Designing a minibinder against N-(5'-phosphoribosyl)anthranilate isomerase

An arginine on a strand of the target sits amid the starting interface, hydrogen-bonded to the binder's backbone and flanked by aromatic side chains. The target is N-(5'-phosphoribosyl)anthranilate isomerase from Alphaproteobacteria, possibly a single domain of it. All structures and binding effects here are computed, not measured.

Target sequence: MDMQHNFTRTSAHWLDRIFSAKAVAKGAIVRRSVGWVEKEIGRDRLIAEVKRRRFHMVESGGQFVIFCHRGLMRVVV

Starting binder, 85 residues: MSEEEYAKELKKELREQFIRVWNADPGESNEAIKIPMSGERALLTVKTVIELLEEMIPETKDKGFKEFMKVVLGYYRAVLKALEQ

Modelled complex:
């Protein structure tokens, strides 16, 4: 019970750091290891947050690459 | 600043940022590549990113770094196509 709540709070912390207002405001490109994300955040939670923010994400070569840009590319990629 | 000077300075800064982001810890590090997409120079910025990546990819021996840059290149080529419509 406490471990699940701690995991959830830890995931929210890391998501907040990844998507800090400073990075998002400049159309940033963010790279994260798939293995690290699966361990510390959860794949589905990251995907849900990327979708909620209307950003784009690609998984390639063991990396997640996130384009913090809501504009012209949301529909295409 | 002229368009040529802007593009040259932007390439210099972004080259450093791509290298820094690739070399950073992909877990805990908060490094990011910052693309200035605001303002009237968005089209020039997108073209400059594409040109830089077309230069860096053949120079780069690390397969992982190449793959990362190719993902970004593909994204910005699609952005360029959308902007030119």
């Amino acid at each position: 019970m406490d471990m699940q709540h701690n995991f959830t709070r830890t995931s929210a912390h890391w998501l907040d750091r990844i998507f800090s207002a400073k990075a998002v405001a400049k159309g940033a490109i963010v790279r994260r290891s798939v293995g690290w994300v699966e361990k510390e955040i959860g794949r589905d939670r990251l995907i849900a947050e990327v979708k909620r923010r209307r950003f784009h994400m690609v998984e390639s070569g063991g990396q997640f690459v996130i384009f913090c840009h809501r504009g012209l590319m949301r529909v295409v990629v | 600043m002229s368009e040529e000077e802007y593009a040259k300075e932007l390439k210099k800064e972004l080259r450093e940022q791509f290298i820094r982001v690739w070399n950073a810890d992909p877990g805990e590090s908060n490094e990011a590549i910052k693309i200035p997409m605001s303002g009237e120079r968005a089209l020039l910025t997108v073209k400059t990113v594409i040109e830089l990546l077309e230069e860096m990819i053949p120079e780069t021996k690390d397969k992982g770094f190449k793959e990362f840059m190719k993902v970004v290149l593909g994204y910005y080529r699609a952005v360029l196509k959308a902007l030119e419509q």

That arginine is target R31. The binder meets the target through helix 1, a long loop and helix 3. Each trial mutates the current lead, initially the starting binder. Residues belong to the binder unless marked as the target's.

1. Problem: Loop residue I33 pairs backbones with target I29 and packs against it. What does I33F do?

Solution: It is a far poorer predicted binder, with no reliable placement on the target. The rigid ring probably fits badly where branched isoleucine sits.

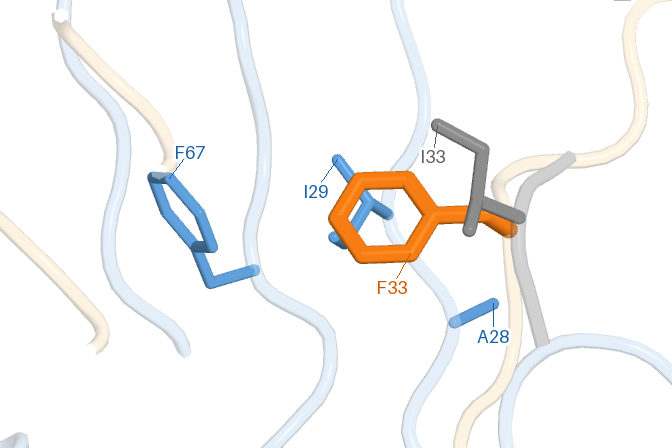
I33F overlaid on the lead's pose near target A28, I29 and F67, with the old side chain gray, the new one orange and target residues blue. Only one of the repeated predictions is pictured each time, with dashes for its possible hydrogen bonds; the text counts only contacts that most of the models share.

2. Problem: The backbone of loop residue G27 hydrogen-bonds to target R32. How does G27F fare?

Solution: The predicted loss is large, and the binding mode becomes uncertain. Glycine may permit a loop shape that residues with side chains adopt less easily.

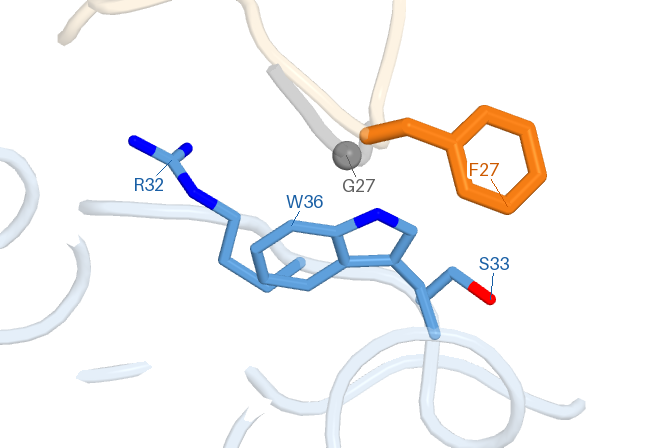
G27F beside target R32, S33 and W36.

3. Problem: In helix 3, F68 packs against target R31 and V65. What follows from F68A?

Solution: It is predicted to weaken binding greatly, and no dependable complex emerges. A methyl group presumably cannot cover the valine and the arginine's hydrocarbon stem as the ring does.

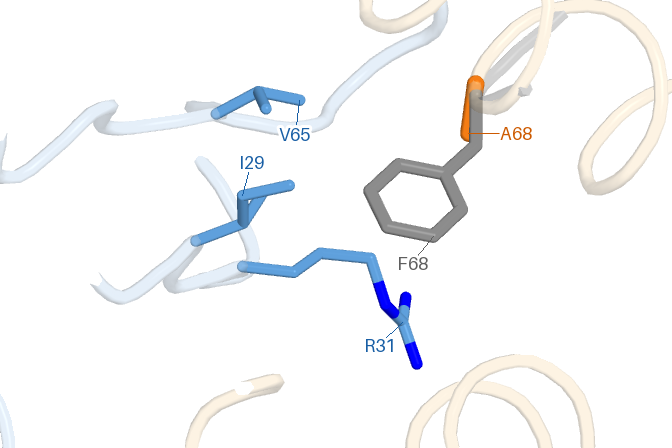
F68A overlaid on the lead's pose near target I29, R31 and V65.

4. Problem: V72, in helix 3, rests on target I29 and F67. What is the effect of V72Y?

Solution: The variant is far inferior by the score and cannot be placed with confidence. Tyrosine is probably too large for this nonpolar spot.

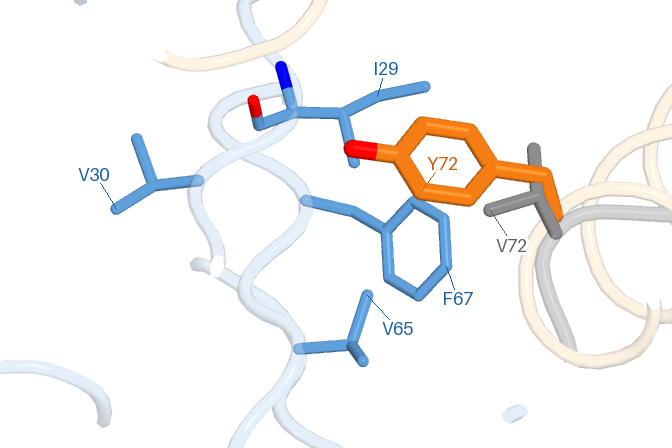
V72Y overlaid on the lead's pose near target I29, V30, V65 and F67.

5. Problem: Loop residue A24 makes a backbone hydrogen bond to target R31. How does A24L compare?

Solution: It is a poorer predicted binder. The bond survives and M37 gains packing on target L72, but P26 loses its backbone bond and packing with target S33, and E28 leaves target W14. Leucine may shift the loop.

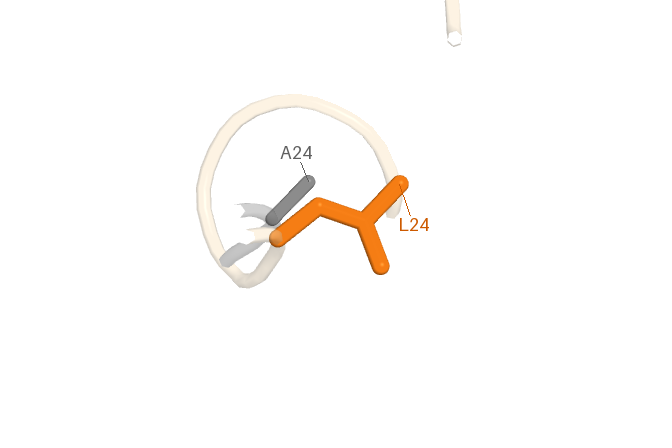
A24L, with no target residue near enough to draw.

6. Problem: F68 covers target R31 and V65, while Y75 in helix 3 lies against target H56 and F67. What does F68Y+Y75G do?

Solution: The pair is predicted to be very harmful, leaving the docking unresolved. Glycine removes a ring and may loosen the helix, while the added hydroxyl may crowd position 68. Either could be responsible.

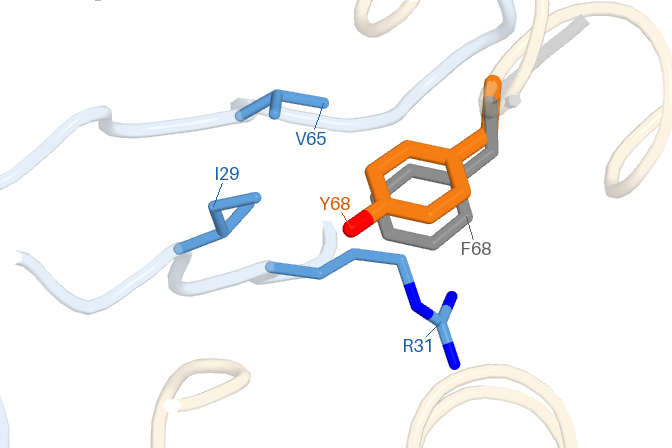
F68Y overlaid on the lead's pose near target I29, R31 and V65.

7. Problem: Loop residue M37 has no persistent target contact. What comes of M37V?

Solution: It is predicted to be harmless but no improvement, so the lead stands. Valine packs on target H69, apparently adding little.

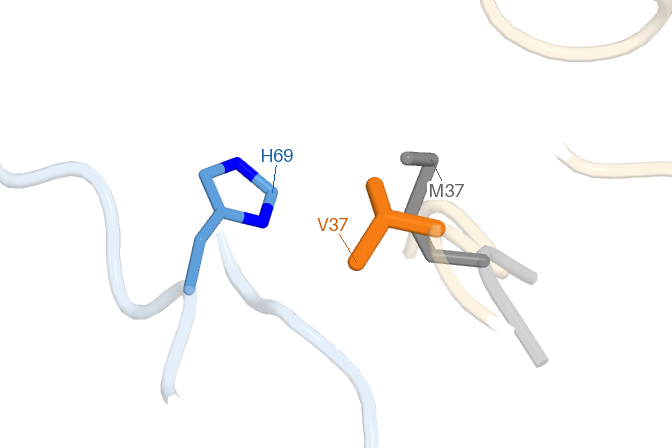
M37V beside target H69.

8. Problem: In helix 3, V71 touches target V58, V65 and F67, and Y76 touches target I29 and F67. How does V71M+Y76Q fare?

Solution: A large predicted loss follows, without a trustworthy binding mode. Methionine may overfill the valine's space, or polar glutamine may cover the hydrophobic surface poorly. The trial cannot separate them.

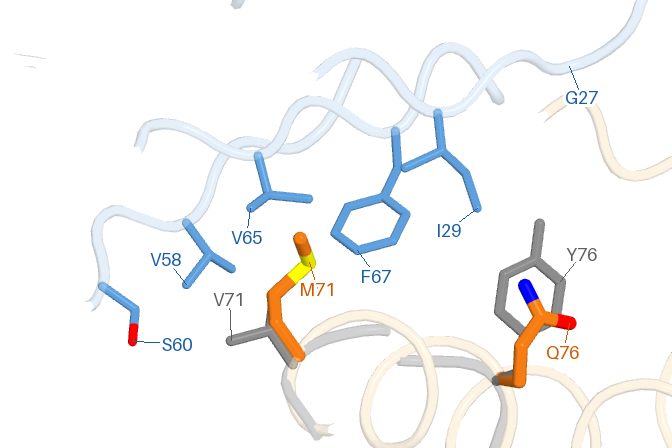
V71M+Y76Q overlaid on the lead's pose near target G27, I29, V58, S60, V65 and F67.

9. Problem: A82, late in helix 3, grazes target L72. What does A82V change?

Solution: Predicted binding is about the same, and the mutation is not kept. Valine only brushes target L72 and M73, probably too lightly to matter, while K34 gains packing on target K22.

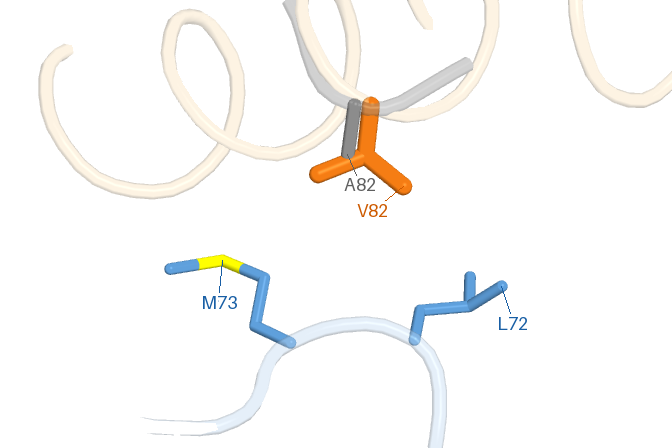
A82V beside target L72 and M73.

10. Problem: Loop residue P26 lies along target R31, R32 and S33, pairing backbones with the serine. Y75 meets target H56 and F67. What follows from P26I+Y75W?

Solution: This is a much poorer predicted binder, with no convincing placement. Losing proline may relax the loop, or tryptophan may be too wide. Neither is tested alone.

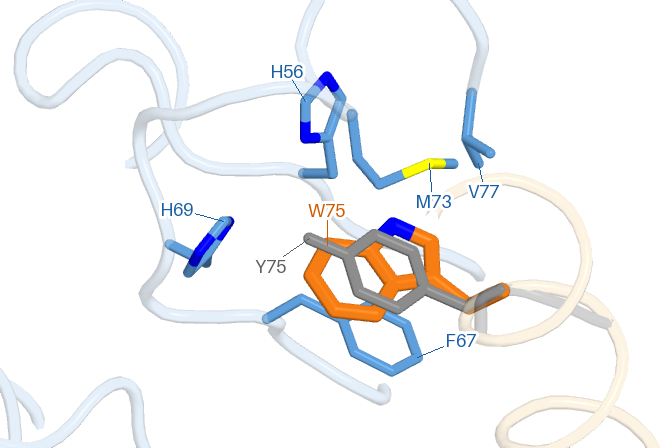
Y75W overlaid on the lead's pose near target H56, F67, H69, M73 and V77.

11. Problem: Loop residue N30 hydrogen-bonds to target R32. What is the effect of N30D?

Solution: It is predicted to strengthen binding and becomes the current lead. Aspartate trades that bond for packing and a salt bridge with target R17. A negative charge of nearly unchanged size plausibly suits this arginine-rich patch.

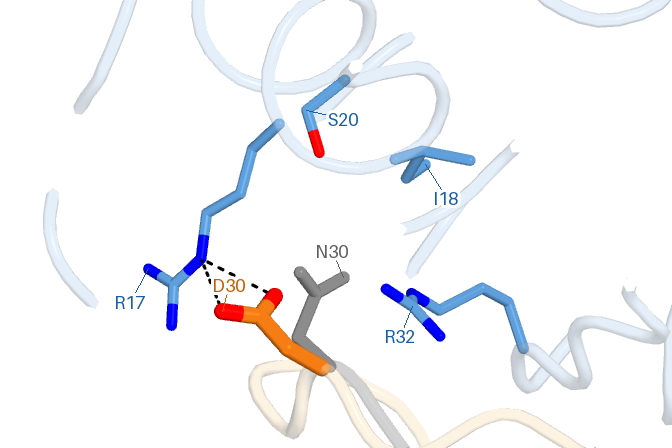
N30D beside target R17, I18, S20 and R32.

12. Problem: F68 sits on target R31 and V65, and Y75 now contacts target H56, F67 and H69. How does F68Y+Y75H compare?

Solution: It is far inferior by the score, and its position on the target is unsettled. Both mutations keep a ring but add polarity, which may suit this face poorly. F68Y is shared with trial 6, but Y75 changes both times, so the cause remains open.

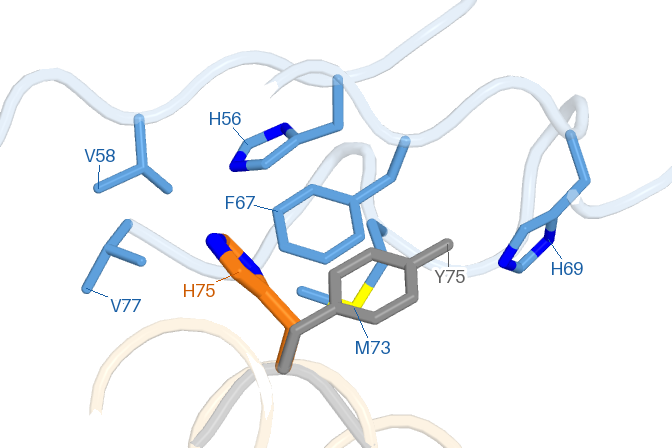
Y75H overlaid on the lead's pose near target H56, V58, F67, H69, M73 and V77.

13. Problem: G27 bonds through its backbone to target R32, and Y76 packs on target I29 and F67. What does G27D+Y76M do?

Solution: The pair is predicted to be harmful. D27 hydrogen-bonds to target S33 and packs on target W36, while M76 holds no lasting contact. P26 loses its bond and packing with target S33 and settles against target R31 and R32. A displaced loop, the missing ring or both could explain the loss.

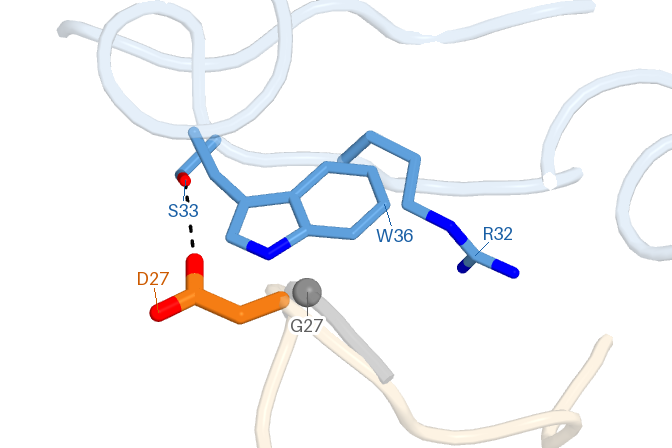
G27D beside target R32, S33 and W36.

14. Problem: I33 packs on target I29 and pairs with its backbone. What comes of I33W?

Solution: It is predicted to weaken binding sharply, with no credible docking. Together with I33F, this suggests too little room for aromatic rings here.

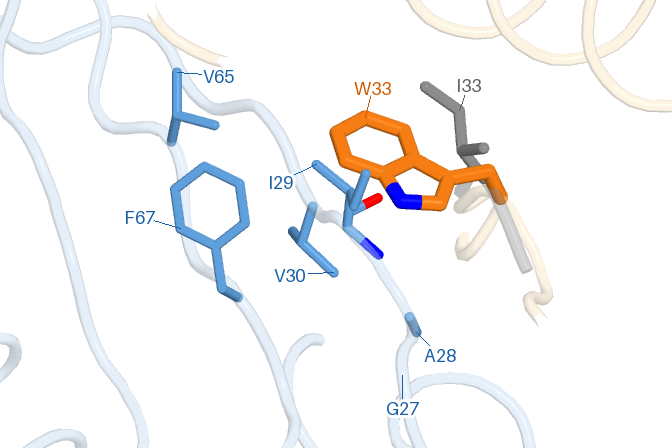
I33W overlaid on the lead's pose near target G27, A28, I29, V30, V65 and F67.

15. Problem: Neither E9 in helix 1 nor A82 in helix 3 contacts the target consistently in the current lead. How does E9R+A82R fare?

Solution: It is a better predicted binder, and both mutations are carried forward. R82 packs on target L72, while R9 stays off the interface. Arginine's reach may help at 82, but an indirect contribution from R9 cannot be excluded.

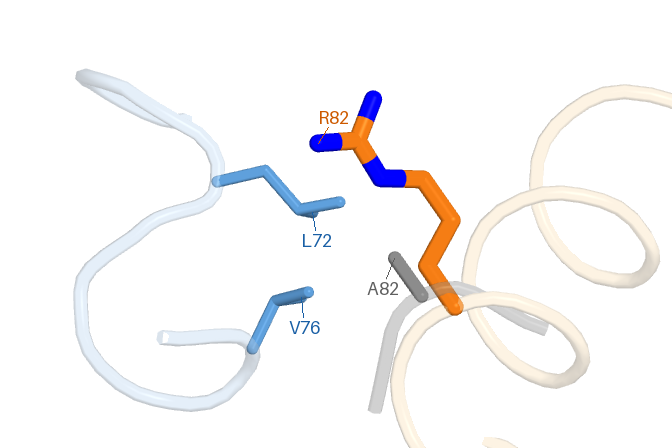
A82R beside target L72 and V76.

16. Problem: Y76 packs on target I29 and F67 and now hydrogen-bonds to target H69. What follows from Y76W?

Solution: The predicted loss is large, and the complex becomes uncertain. Tryptophan lacks the hydroxyl and has a broader ring, so tyrosine's particular shape and bonding probably matter.

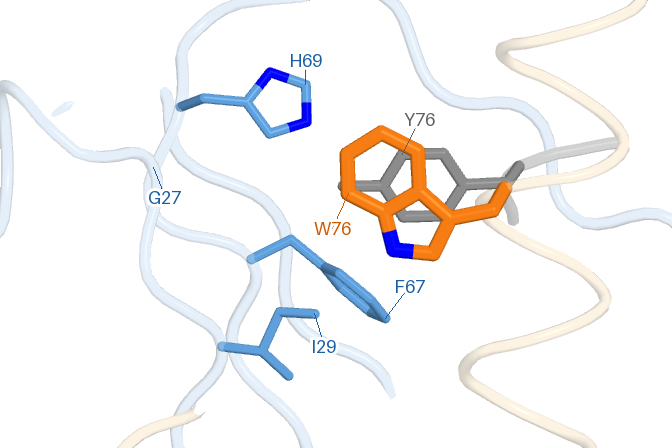
Y76W beside target G27, I29, F67 and H69.

17. Problem: Loop residue I35 packs on target I29 and now pairs backbones with target K26. What does I35T change?

Solution: It is about level by the score, and the lead keeps isoleucine. Threonine instead hydrogen-bonds to the backbone of target G27, perhaps offsetting the lost contacts.

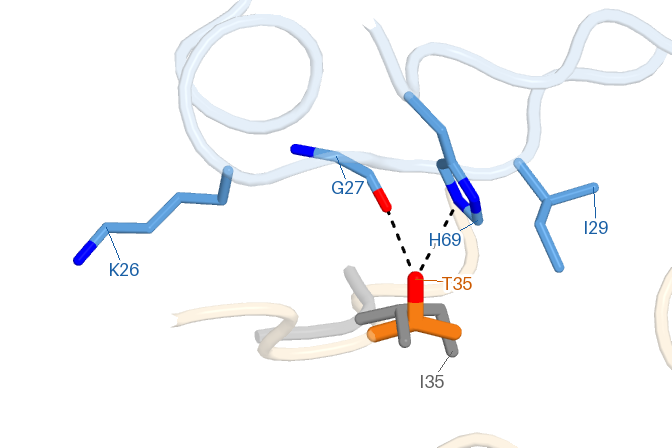
I35T beside target K26, G27, I29 and H69.

18. Problem: Loop residue K34 only skims target K22, K26 and A28. What is the effect of K34Y?

Solution: It brings a large predicted gain and becomes the current lead. Tyrosine packs against those same residues. Elsewhere, I35 pairs backbones with target G27, Y75 hydrogen-bonds to target H56, and Y76 packs on target H69. The ring likely lies well on the lysines' hydrocarbon stems, and removing a positive charge may ease repulsion.

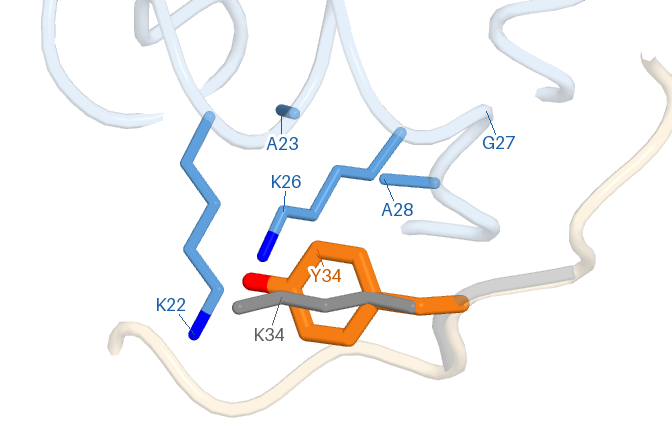
K34Y beside target K22, A23, K26, G27 and A28.

The best design overall carries E9R+N30D+K34Y+A82R. It is a far better predicted binder than the start, with a confidently modelled interface in which R82 rests on target M73.

Final binder: MSEEEYAKRLKKELREQFIRVWNADPGESDEAIYIPMSGERALLTVKTVIELLEEMIPETKDKGFKEFMKVVLGYYRAVLKRLEQ

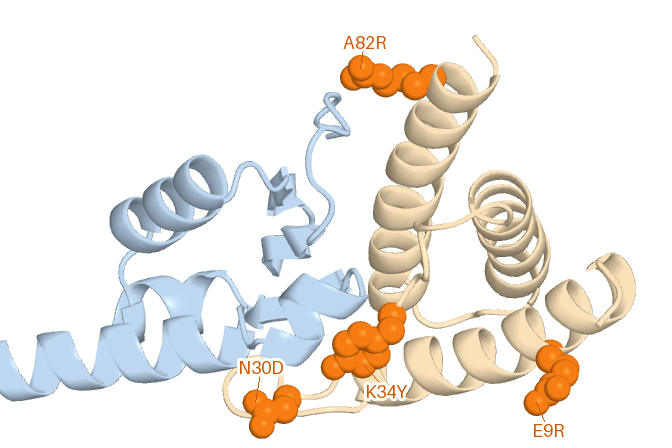
The final complex, with the target pale blue, the binder pale orange and the side chains that differ from the start as orange spheres.

The predictions favor a binder whose backbone hydrogen-bonds to target R31, R32, S33 and I29, through a loop retaining A24, P26, G27 and a branched aliphatic residue at 33. They favor an acid at 30 facing target R17 and tyrosine at 34 against target K22, K26 and A28. Helix 3 should cover the hydrophobic face around target I29, V58, V65 and F67 with phenylalanine at 68, compact valines at 71 and 72, and tyrosines at 75 and 76 that also bond to target H56 and H69. The evidence for 26, 71 and 75 comes only from paired mutations, as does the support for arginines at 9 and 82. Positions 35 and 37 tolerate the substitutions tried. The predictions disfavor aromatic rings at 27, 33 and 72, leucine at 24, tryptophan at 76 and removal of the ring at 68.